# Reading an antibody interface on a FeoC-like regulator

The surface covered by this antibody Fv ran along a helix near the N-terminus of the FeoC-like transcriptional regulator from Kushneria, taking in the segment after it and a hydrophobic patch near the C-terminus. All structures and binding effects here were a prediction model's educated guesses, and none was measured.

Target sequence: MQSLDSLELAILTRLLNTGRHQRVYVKAIEFGVPDVEFTRAIRYLYKRGLIDAIWQEKATCRPLCRLFRRPCFDCCCGRITEHGLNVVMAG

Starting Fv: VH: QVQLVQSGAEVKKPGSSVKVSCKASGYTFTSYYISWVRQAPGQGLEYLGYIIPGPGDTNYNDKFKGRVTITADKSTSTAYMELSSLRSEDTAVYYCARWNEGYLGPNNFVWGQGTMVTVSS VL: DVVMTQSPLSLPVTLGQPASISCRSSQSEDAEVLSLFLYWFQQRPGQSPRRLIYKASKRDSGVPDRFSGSGSGTDFTLKISRVEAEDVGVYYCMQFLKGRATFGQGTKLEIK

Backbone model:
Amino acid sequence: MQSLDSLELAILTRLLNTGRHQRVYVKAIEFGVPDVEFTRAIRYLYKRGLIDAIWQEKATCRPLCRLFRRPCFDCCCGRITEHGLNVVMAG
Amino acid sequence: QVQLVQSGAEVKKPGSSVKVSCKASGYTFTSYYISWVRQAPGQGLEYLGYIIPGPGDTNYNDKFKGRVTITADKSTSTAYMELSSLRSEDTAVYYCARWNEGYLGPNNFVWGQGTMVTVSS
Amino acid sequence: DVVMTQSPLSLPVTLGQPASISCRSSQSEDAEVLSLFLYWFQQRPGQSPRRLIYKASKRDSGVPDRFSGSGSGTDFTLKISRVEAEDVGVYYCMQFLKGRATFGQGTKLEIK
């Protein structure tokens, strides 16, 4: 559970590039991924404490699987944490 | 097979403006930065600015102090760079480039073929 | 304003010998992360620039393994272990941070 996938790393790298001291607005379209994948990655990074982020969830994602019912979002306002920085620099 | 195809060479007089086009193909135009860089004859590379075509956000090199305007037309997948109040020092090859912070795939830096702009009286 | 300083600016090299180009960033704030946003480009005569190295040390696809990048903080190095004739051209380091690309002056590599 220690390694990040390429989308997760791309998100952290974007947040670091734009300034690690303020939240910045990022959108799923900037990474070329579906809202479901963007939502998964942001939630994972947030749960691990690698980012500090705020988002507004939509009622439903477009289904990639009929069993998947979690709300999704196409953007967030976030920043990398010290823990997130340490993970990116170690990699 | 990502491609950036630029408009043709231009000869301009001092004080006028030039607008160079950069037509993108082979990828999702709205998902990547388009940056503009120039190179005066025998000189190094100089950054002008970028646009993110999806949201339309731009950033400019302060050295040009409002002379550069970068735009994008999503319907034609074409970015534009306009440089106004031209001087002889603006004689250069102007490049567009697709830049990404490296998330997706190899060759995230793709350059156009360059557009020679000559400013002479 | 950030300045990227390359050394040397002119580099005559004998075929088969190593070459080394240094690059220093004037960016002092958050210098520990600069390697993530440090790039090397090659421009052969009459061509558009081509990316060689990203993240200071990672080769782009199709770049021969005789090219290597290294460095941390504000100091970075591009090395060619054995220079070949096709390596003639100008080499640029570039920092891409906060939406701004800053190029070094370029190092012209020539075969003597």

Binder residues carry VH or VL, and unprefixed residues are the target's. Numbering is sequential along each chain. Each trial was built on, and compared with, the best design so far, called the template.

## The N-terminal helix and its flanks

Trial 1, VH E101→D, was predicted to weaken binding. In CDR-H3, the glutamate had rested against target R14 and formed a salt bridge with it. Aspartate keeps the charge but is one methylene shorter, so reach may have mattered in this template, although the variant could not be placed reliably.

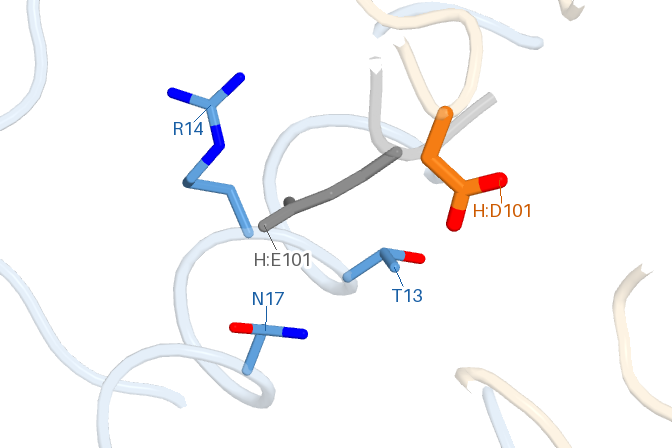
VH E101→D overlaid on the earlier pose near T13, R14 and N17, with the old side chain gray, the new one orange and target residues blue. These views use one predicted model apiece and draw its polar contacts as dashes; the text follows the consensus of the predictions, so the two can differ.

Trial 2, VL F37→L, underperformed in silico. The CDR-L1 phenylalanine had covered T13, L16 and N17 on the helix. The variant's pose was uncertain, but a smaller, branched leucine plausibly covered less of that surface.

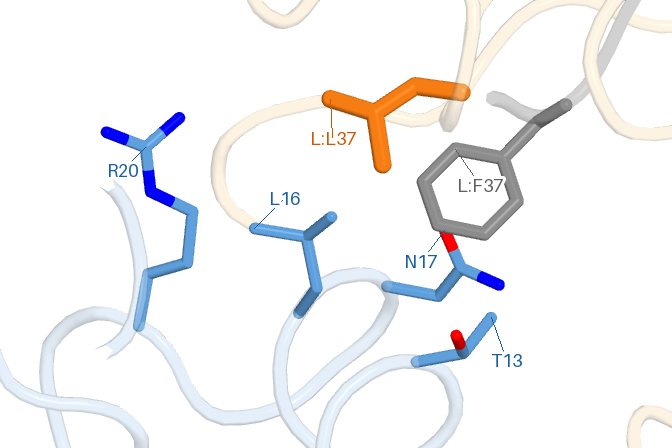
VL F37→L beside target T13, L16, N17 and R20.

Trial 3 combined VL F37→Y with VL F96→Q and was expected to hurt. The first added a hydroxyl to the ring lying on the helix. The second removed a CDR-L3 ring from a residue that made a backbone hydrogen bond to N17. Without a dependable pose, neither could be singled out.

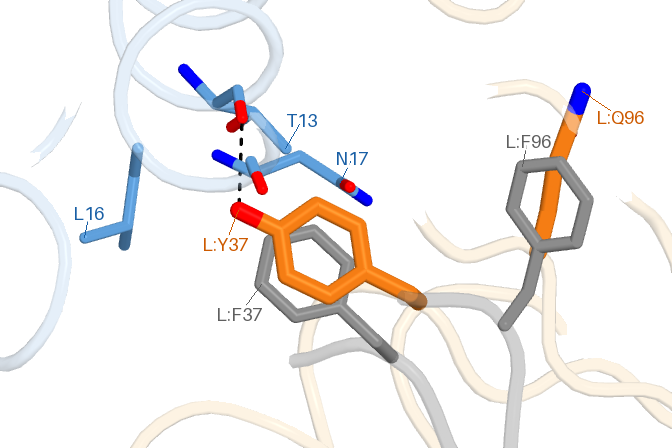
VL F37→Y and VL F96→Q with target T13, L16 and N17.

Trial 4, VH G102→Y with VL V33→Y, was predicted to bind more tightly and became the template. Where glycine had made no lasting contact, VH Y102 lay against T13, R14 and F31. VL Y33 kept the valine's contacts with L16 and L85 and also reached M89. Elsewhere, VH N100 gained a hydrogen bond to the E30 backbone, while VL D30 stopped packing against R20. Both rings probably buried more surface, but their contributions were not separated.

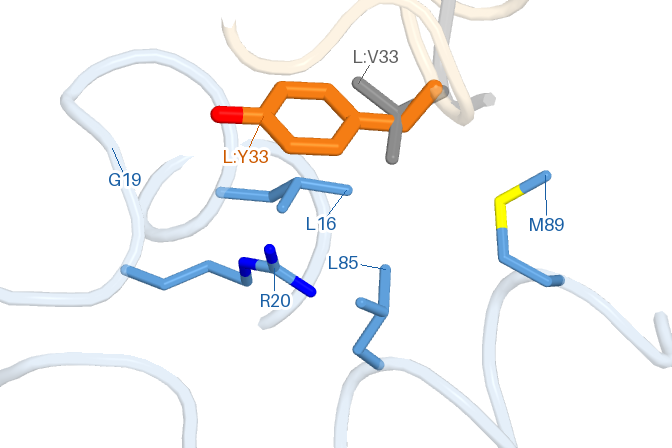
VL V33→Y among target L16, R20, L85 and M89.

Trial 5, VH E101→Q with VH Y103→L, was predicted to be harmless but no better, leaving the template unchanged. VH E101 no longer held the target steadily, and neither did glutamine, suggesting that the charge was now dispensable. Leucine exchanged the tyrosine's contacts with F31 and G32 for packing against A10.

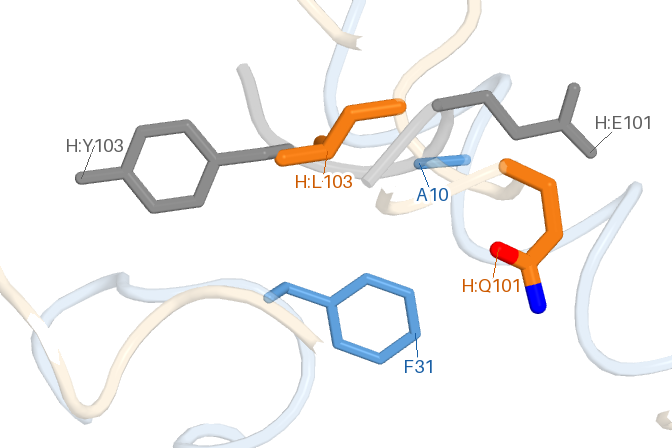
VH Y103→L and VH E101→Q near target A10 and F31, with the old binder overlaid on the new pose.

Trial 6, VH Y102→M with VL L97→N, was predicted to bind far more weakly. It replaced the ring against T13, R14 and F31 with a flexible chain, and the leucine against N17 with a polar amide. Lost packing at either site could have been responsible, as no trustworthy pose emerged.

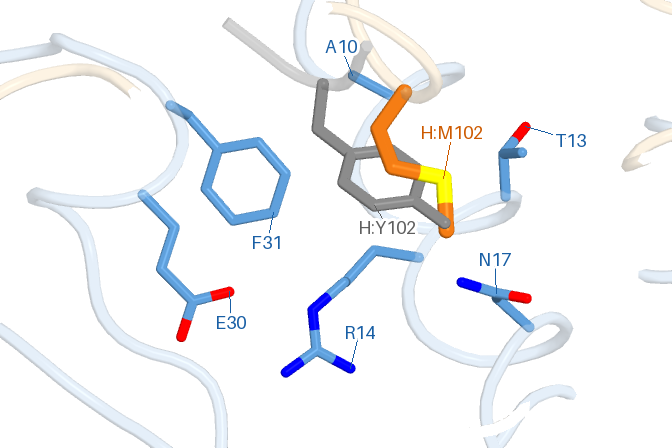
VH Y102→M near target T13, R14 and F31.

Trial 7, VH S31→T with VH E101→P, was predicted to strengthen binding greatly, and both mutations were carried forward. In CDR-H1, serine had grazed I29 and E30, while threonine grazed G32. Proline, like the glutamate, made no persistent contact. Its neighbours gained packing, however: VH Y102 against A10, and VH Y103 against S6 and L7. Proline restricts the backbone and may have settled CDR-H3 against the helix, though neither mutation was tested alone.

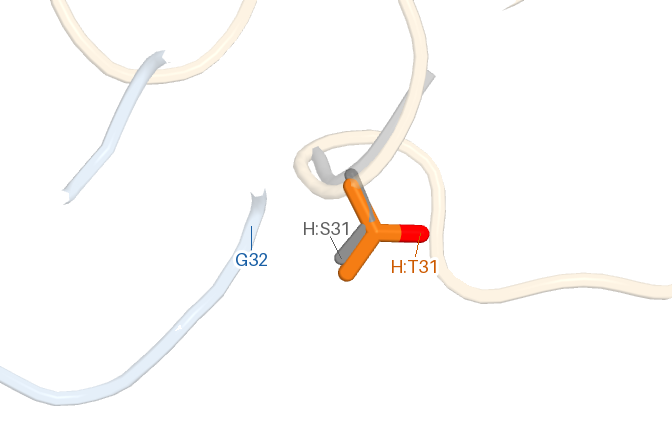
VH S31→T near target G32, with the old binder overlaid on the new pose.

## The light-chain loops and the CDR-H3 rings

Trial 8, VL Y33→M, left predicted binding about level and was not kept. Methionine retained L16 but gave up the tyrosine's contacts with R20 and L85. Perhaps in compensation, VL D30 gained packing and a salt bridge with R20, plus a hydrogen bond to H21.

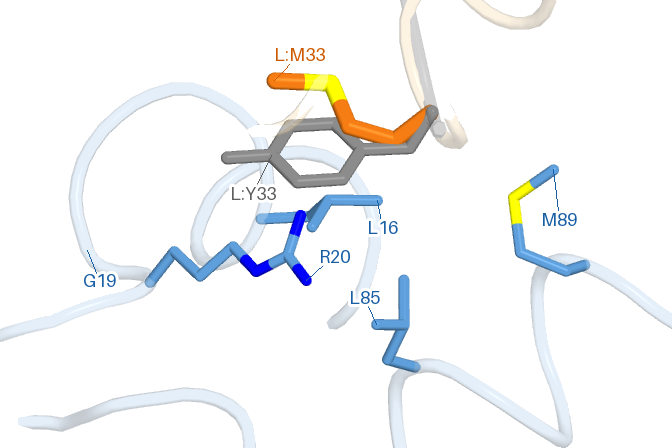
VL Y33→M among target L16, R20, L85 and M89.

Trial 9, VH P55→M with VL F37→L, was predicted to be harmful. In CDR-H2, methionine added K27 to the proline's contact with I29, while the VL leucine kept T13 but lost N17. New contacts from VH Y102 to F31 and VL D30 to R20 did not rescue the pair. The leucine was the likelier culprit, having underperformed alone in trial 2.

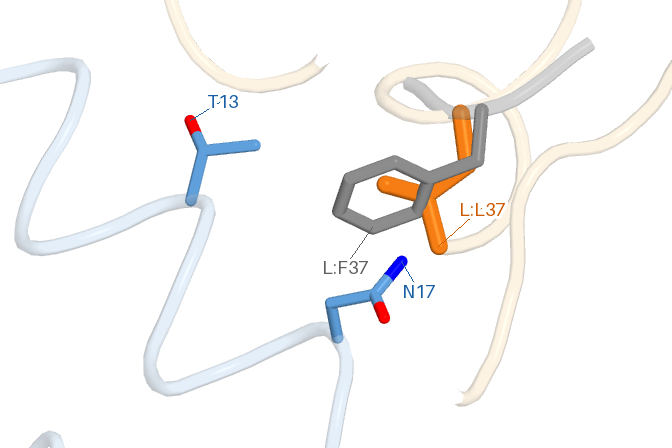
VL F37→L beside target T13 and N17.

Trial 10, VH Y102→D with VL K98→Y, underperformed badly in silico. Aspartate formed a salt bridge with R14 and still touched A10, but lost the ring's packing on T13 and N17. VH Y103 also lost L7 and its hydrogen bond to the F31 backbone, and VL L36 lost V88. VL Y98 preserved the lysine's backbone bonds to N17 and packing on T18, which suggested that the trouble lay in trading a broad ring for a charge pair.

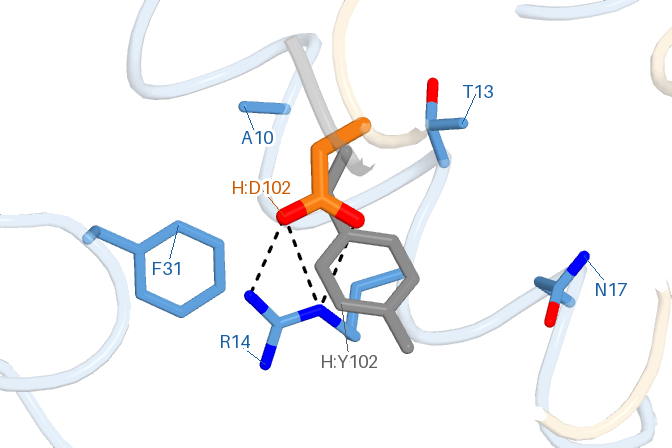
VH Y102→D facing target A10, T13, R14 and N17.

Trial 11, VH Y102→L with VL F37→Y, was predicted to bind more weakly. Leucine touched R14 and F31, leaving A10, T13 and N17. VL Y37 kept its packing and added hydrogen bonding to the helix backbone, but VH D57 came close to the like-charged E30 and VH Y103 lost L7. Reduced coverage and repulsion may have outweighed the new bonding.

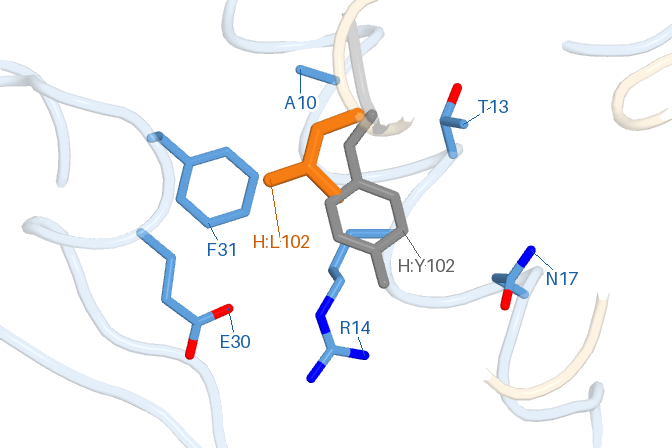
VH Y102→L near target A10, T13, R14, N17 and F31.

Trial 12, VL Y33→F with VL K98→E, was expected to hurt. Phenylalanine kept L16 and R20 but lost L85, while glutamate reproduced the lysine's contacts with N17 and T18 despite the reversed charge. Losing L85 had been tolerated in trial 8, so the contacts did not clearly explain this result.

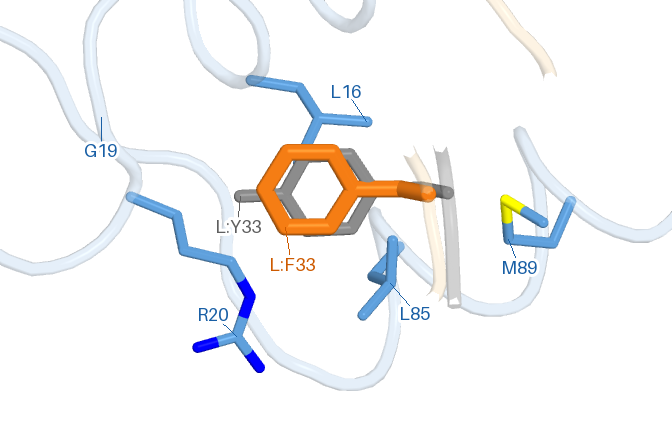
VL Y33→F among target L16, R20, L85 and M89.

Trial 13, VH Y33→F with VL L36→R, was predicted to be neutral, and the template stayed. Either CDR-H1 ring rested on E30. Arginine kept the leucine's contact with M89 but not V88. CDR-L3 lost some backbone bonding to N17 and VH Y103 lost L7, possibly offset by VH I52 meeting I29 and VL D30 bonding with R20 and H21.

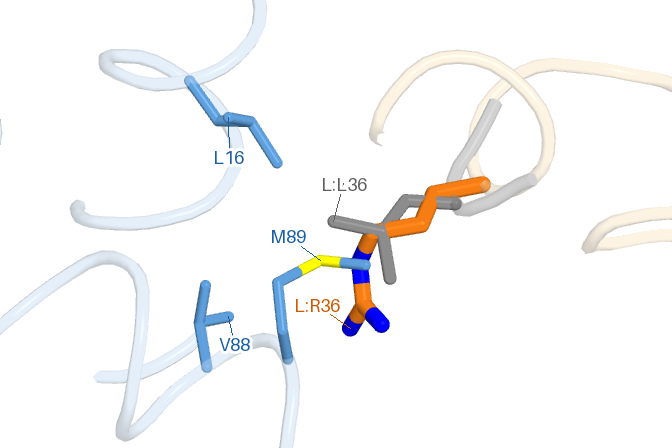
VL L36→R near target L16, V88 and M89.

Trial 14, VH Y103→W with VL F96→L, was predicted to weaken binding. Tryptophan still covered S6, A10 and F31 but lost L7 and the hydrogen bond to the F31 backbone. Because VL L96 preserved the contacts with N17, the missing tyrosine hydroxyl was a plausible, unproven cause.

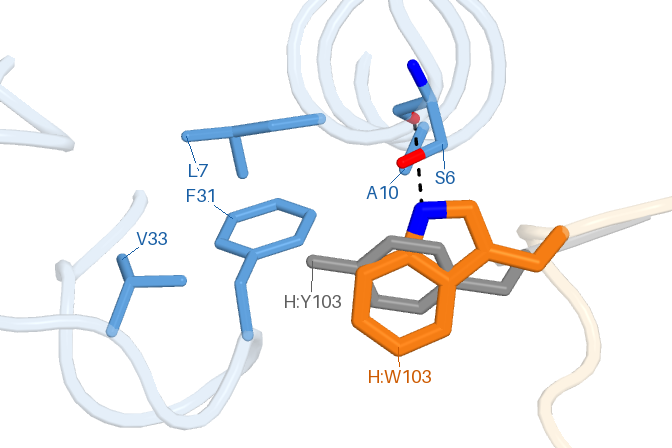
VH Y103→W beside target S6, L7, A10 and F31.

## The K27–F31 segment and the interface rim

Trial 15, VH P55→D, outperformed the template in silico and replaced it. Aspartate kept the proline's packing on I29 and added a salt bridge to K27 on the target's strand, while VH I52 also met I29. A short acid probably suited this spot because it paired with the lysine without sacrificing packing.

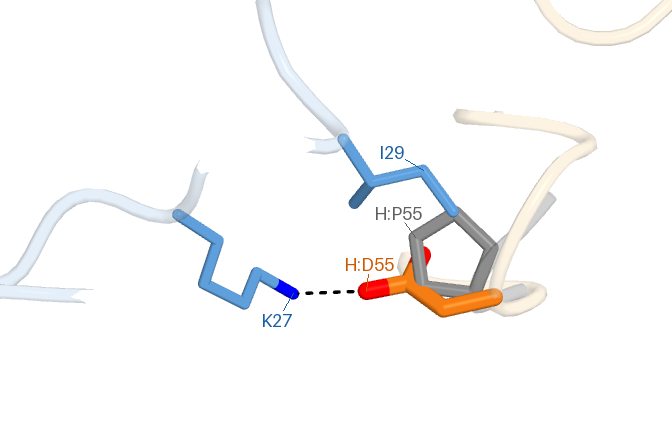
VH P55→D beside target K27 and I29.

Trial 16, VH G54→Y with VH N100→W, was predicted to be harmful. Tyrosine lay on I29 and E30, where glycine had only brushed I29, and tryptophan lay on E30 and F31. VL gained contacts with L16, L85 and G91 too. However, the hydrogen bonds from VH N100 and VH Y33 to the E30 backbone disappeared, along with packing by VH Y33 and VH I52. The added bulk may have displaced a better-matched polar arrangement.

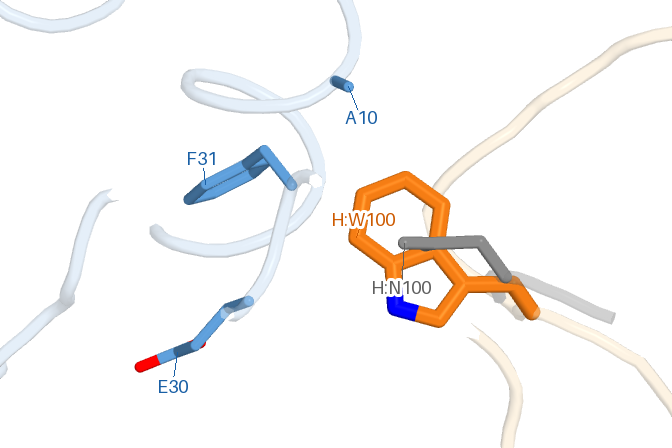
VH N100→W near target A10, E30 and F31.

Trial 17, VL E32→S, was predicted to be harmless, with no gain to carry forward. Glutamate had only skimmed L85 and M89, and serine skimmed M89, consistent with a rim position that contributed little in this template.

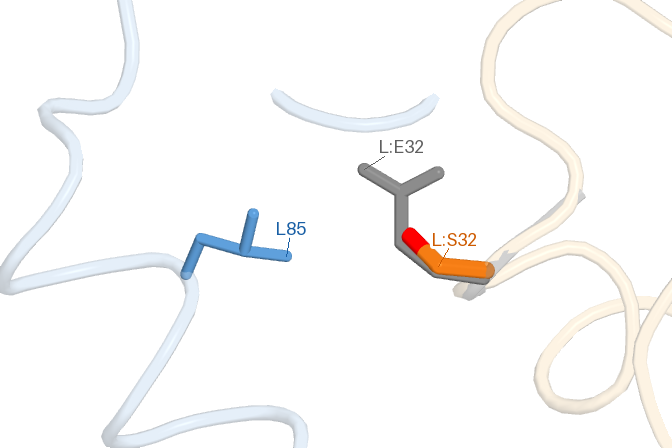
VL E32→S near target L85.

Trial 18, VH Y103→G, was predicted to bind more weakly. Glycine replaced neither the ring's packing on S6, A10 and F31 nor its bond to the F31 backbone. VH Y33 and VH N100 also lost their bonds to E30, and VH I52 left I29, so the tyrosine probably supported the neighbouring contacts as well.

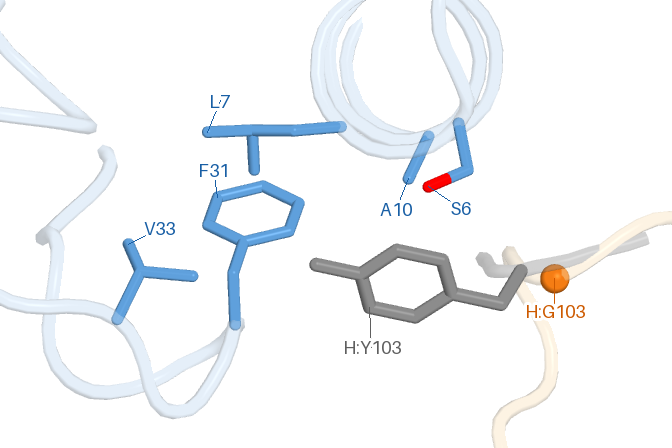
VH Y103→G beside target S6, L7, A10 and F31.

## The whole interface

The best design was that of trial 15, predicted to bind far more tightly than the start and with a confidently modelled interface. It carried VH S31→T, VH P55→D, VH E101→P, VH G102→Y and VL V33→Y.

Final Fv: VH: QVQLVQSGAEVKKPGSSVKVSCKASGYTFTTYYISWVRQAPGQGLEYLGYIIPGDGDTNYNDKFKGRVTITADKSTSTAYMELSSLRSEDTAVYYCARWNPYYLGPNNFVWGQGTMVTVSS VL: DVVMTQSPLSLPVTLGQPASISCRSSQSEDAEYLSLFLYWFQQRPGQSPRRLIYKASKRDSGVPDRFSGSGSGTDFTLKISRVEAEDVGVYYCMQFLKGRATFGQGTKLEIK

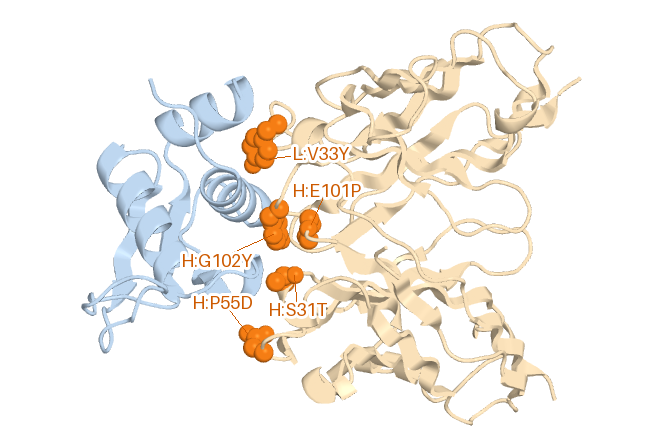
The final complex, with the target pale blue, the binder pale orange and side chains that differ from the start as orange spheres.

The predictions favored aromatic coverage of the N-terminal helix: VH Y102 across A10, T13, R14 and N17, VL F37 on T13 and N17, and VH Y103 linking S6 and A10 to F31. Beside these rings, VH P101, introduced together with VH T31, was preferred despite making no steady contact itself.

Around that core, they favored an acid at VH 55 joining VH D57 opposite K27, hydrogen bonds from VH Y33 and VH N100 to the E30 backbone, and a CDR-L3 backbone positioned against N17. VL Y33 and VL L36 covered the hydrophobic patch of L16, L85, V88 and M89, with some tolerance for other long side chains.

The changes to avoid were shrinking VL F37 and removing the VH Y103 side chain. On the less certain evidence of paired mutations, the predictions also disfavored non-aromatic replacements for VH Y102 and bulky rings at VH 54 and VH 100, even where these made new contacts.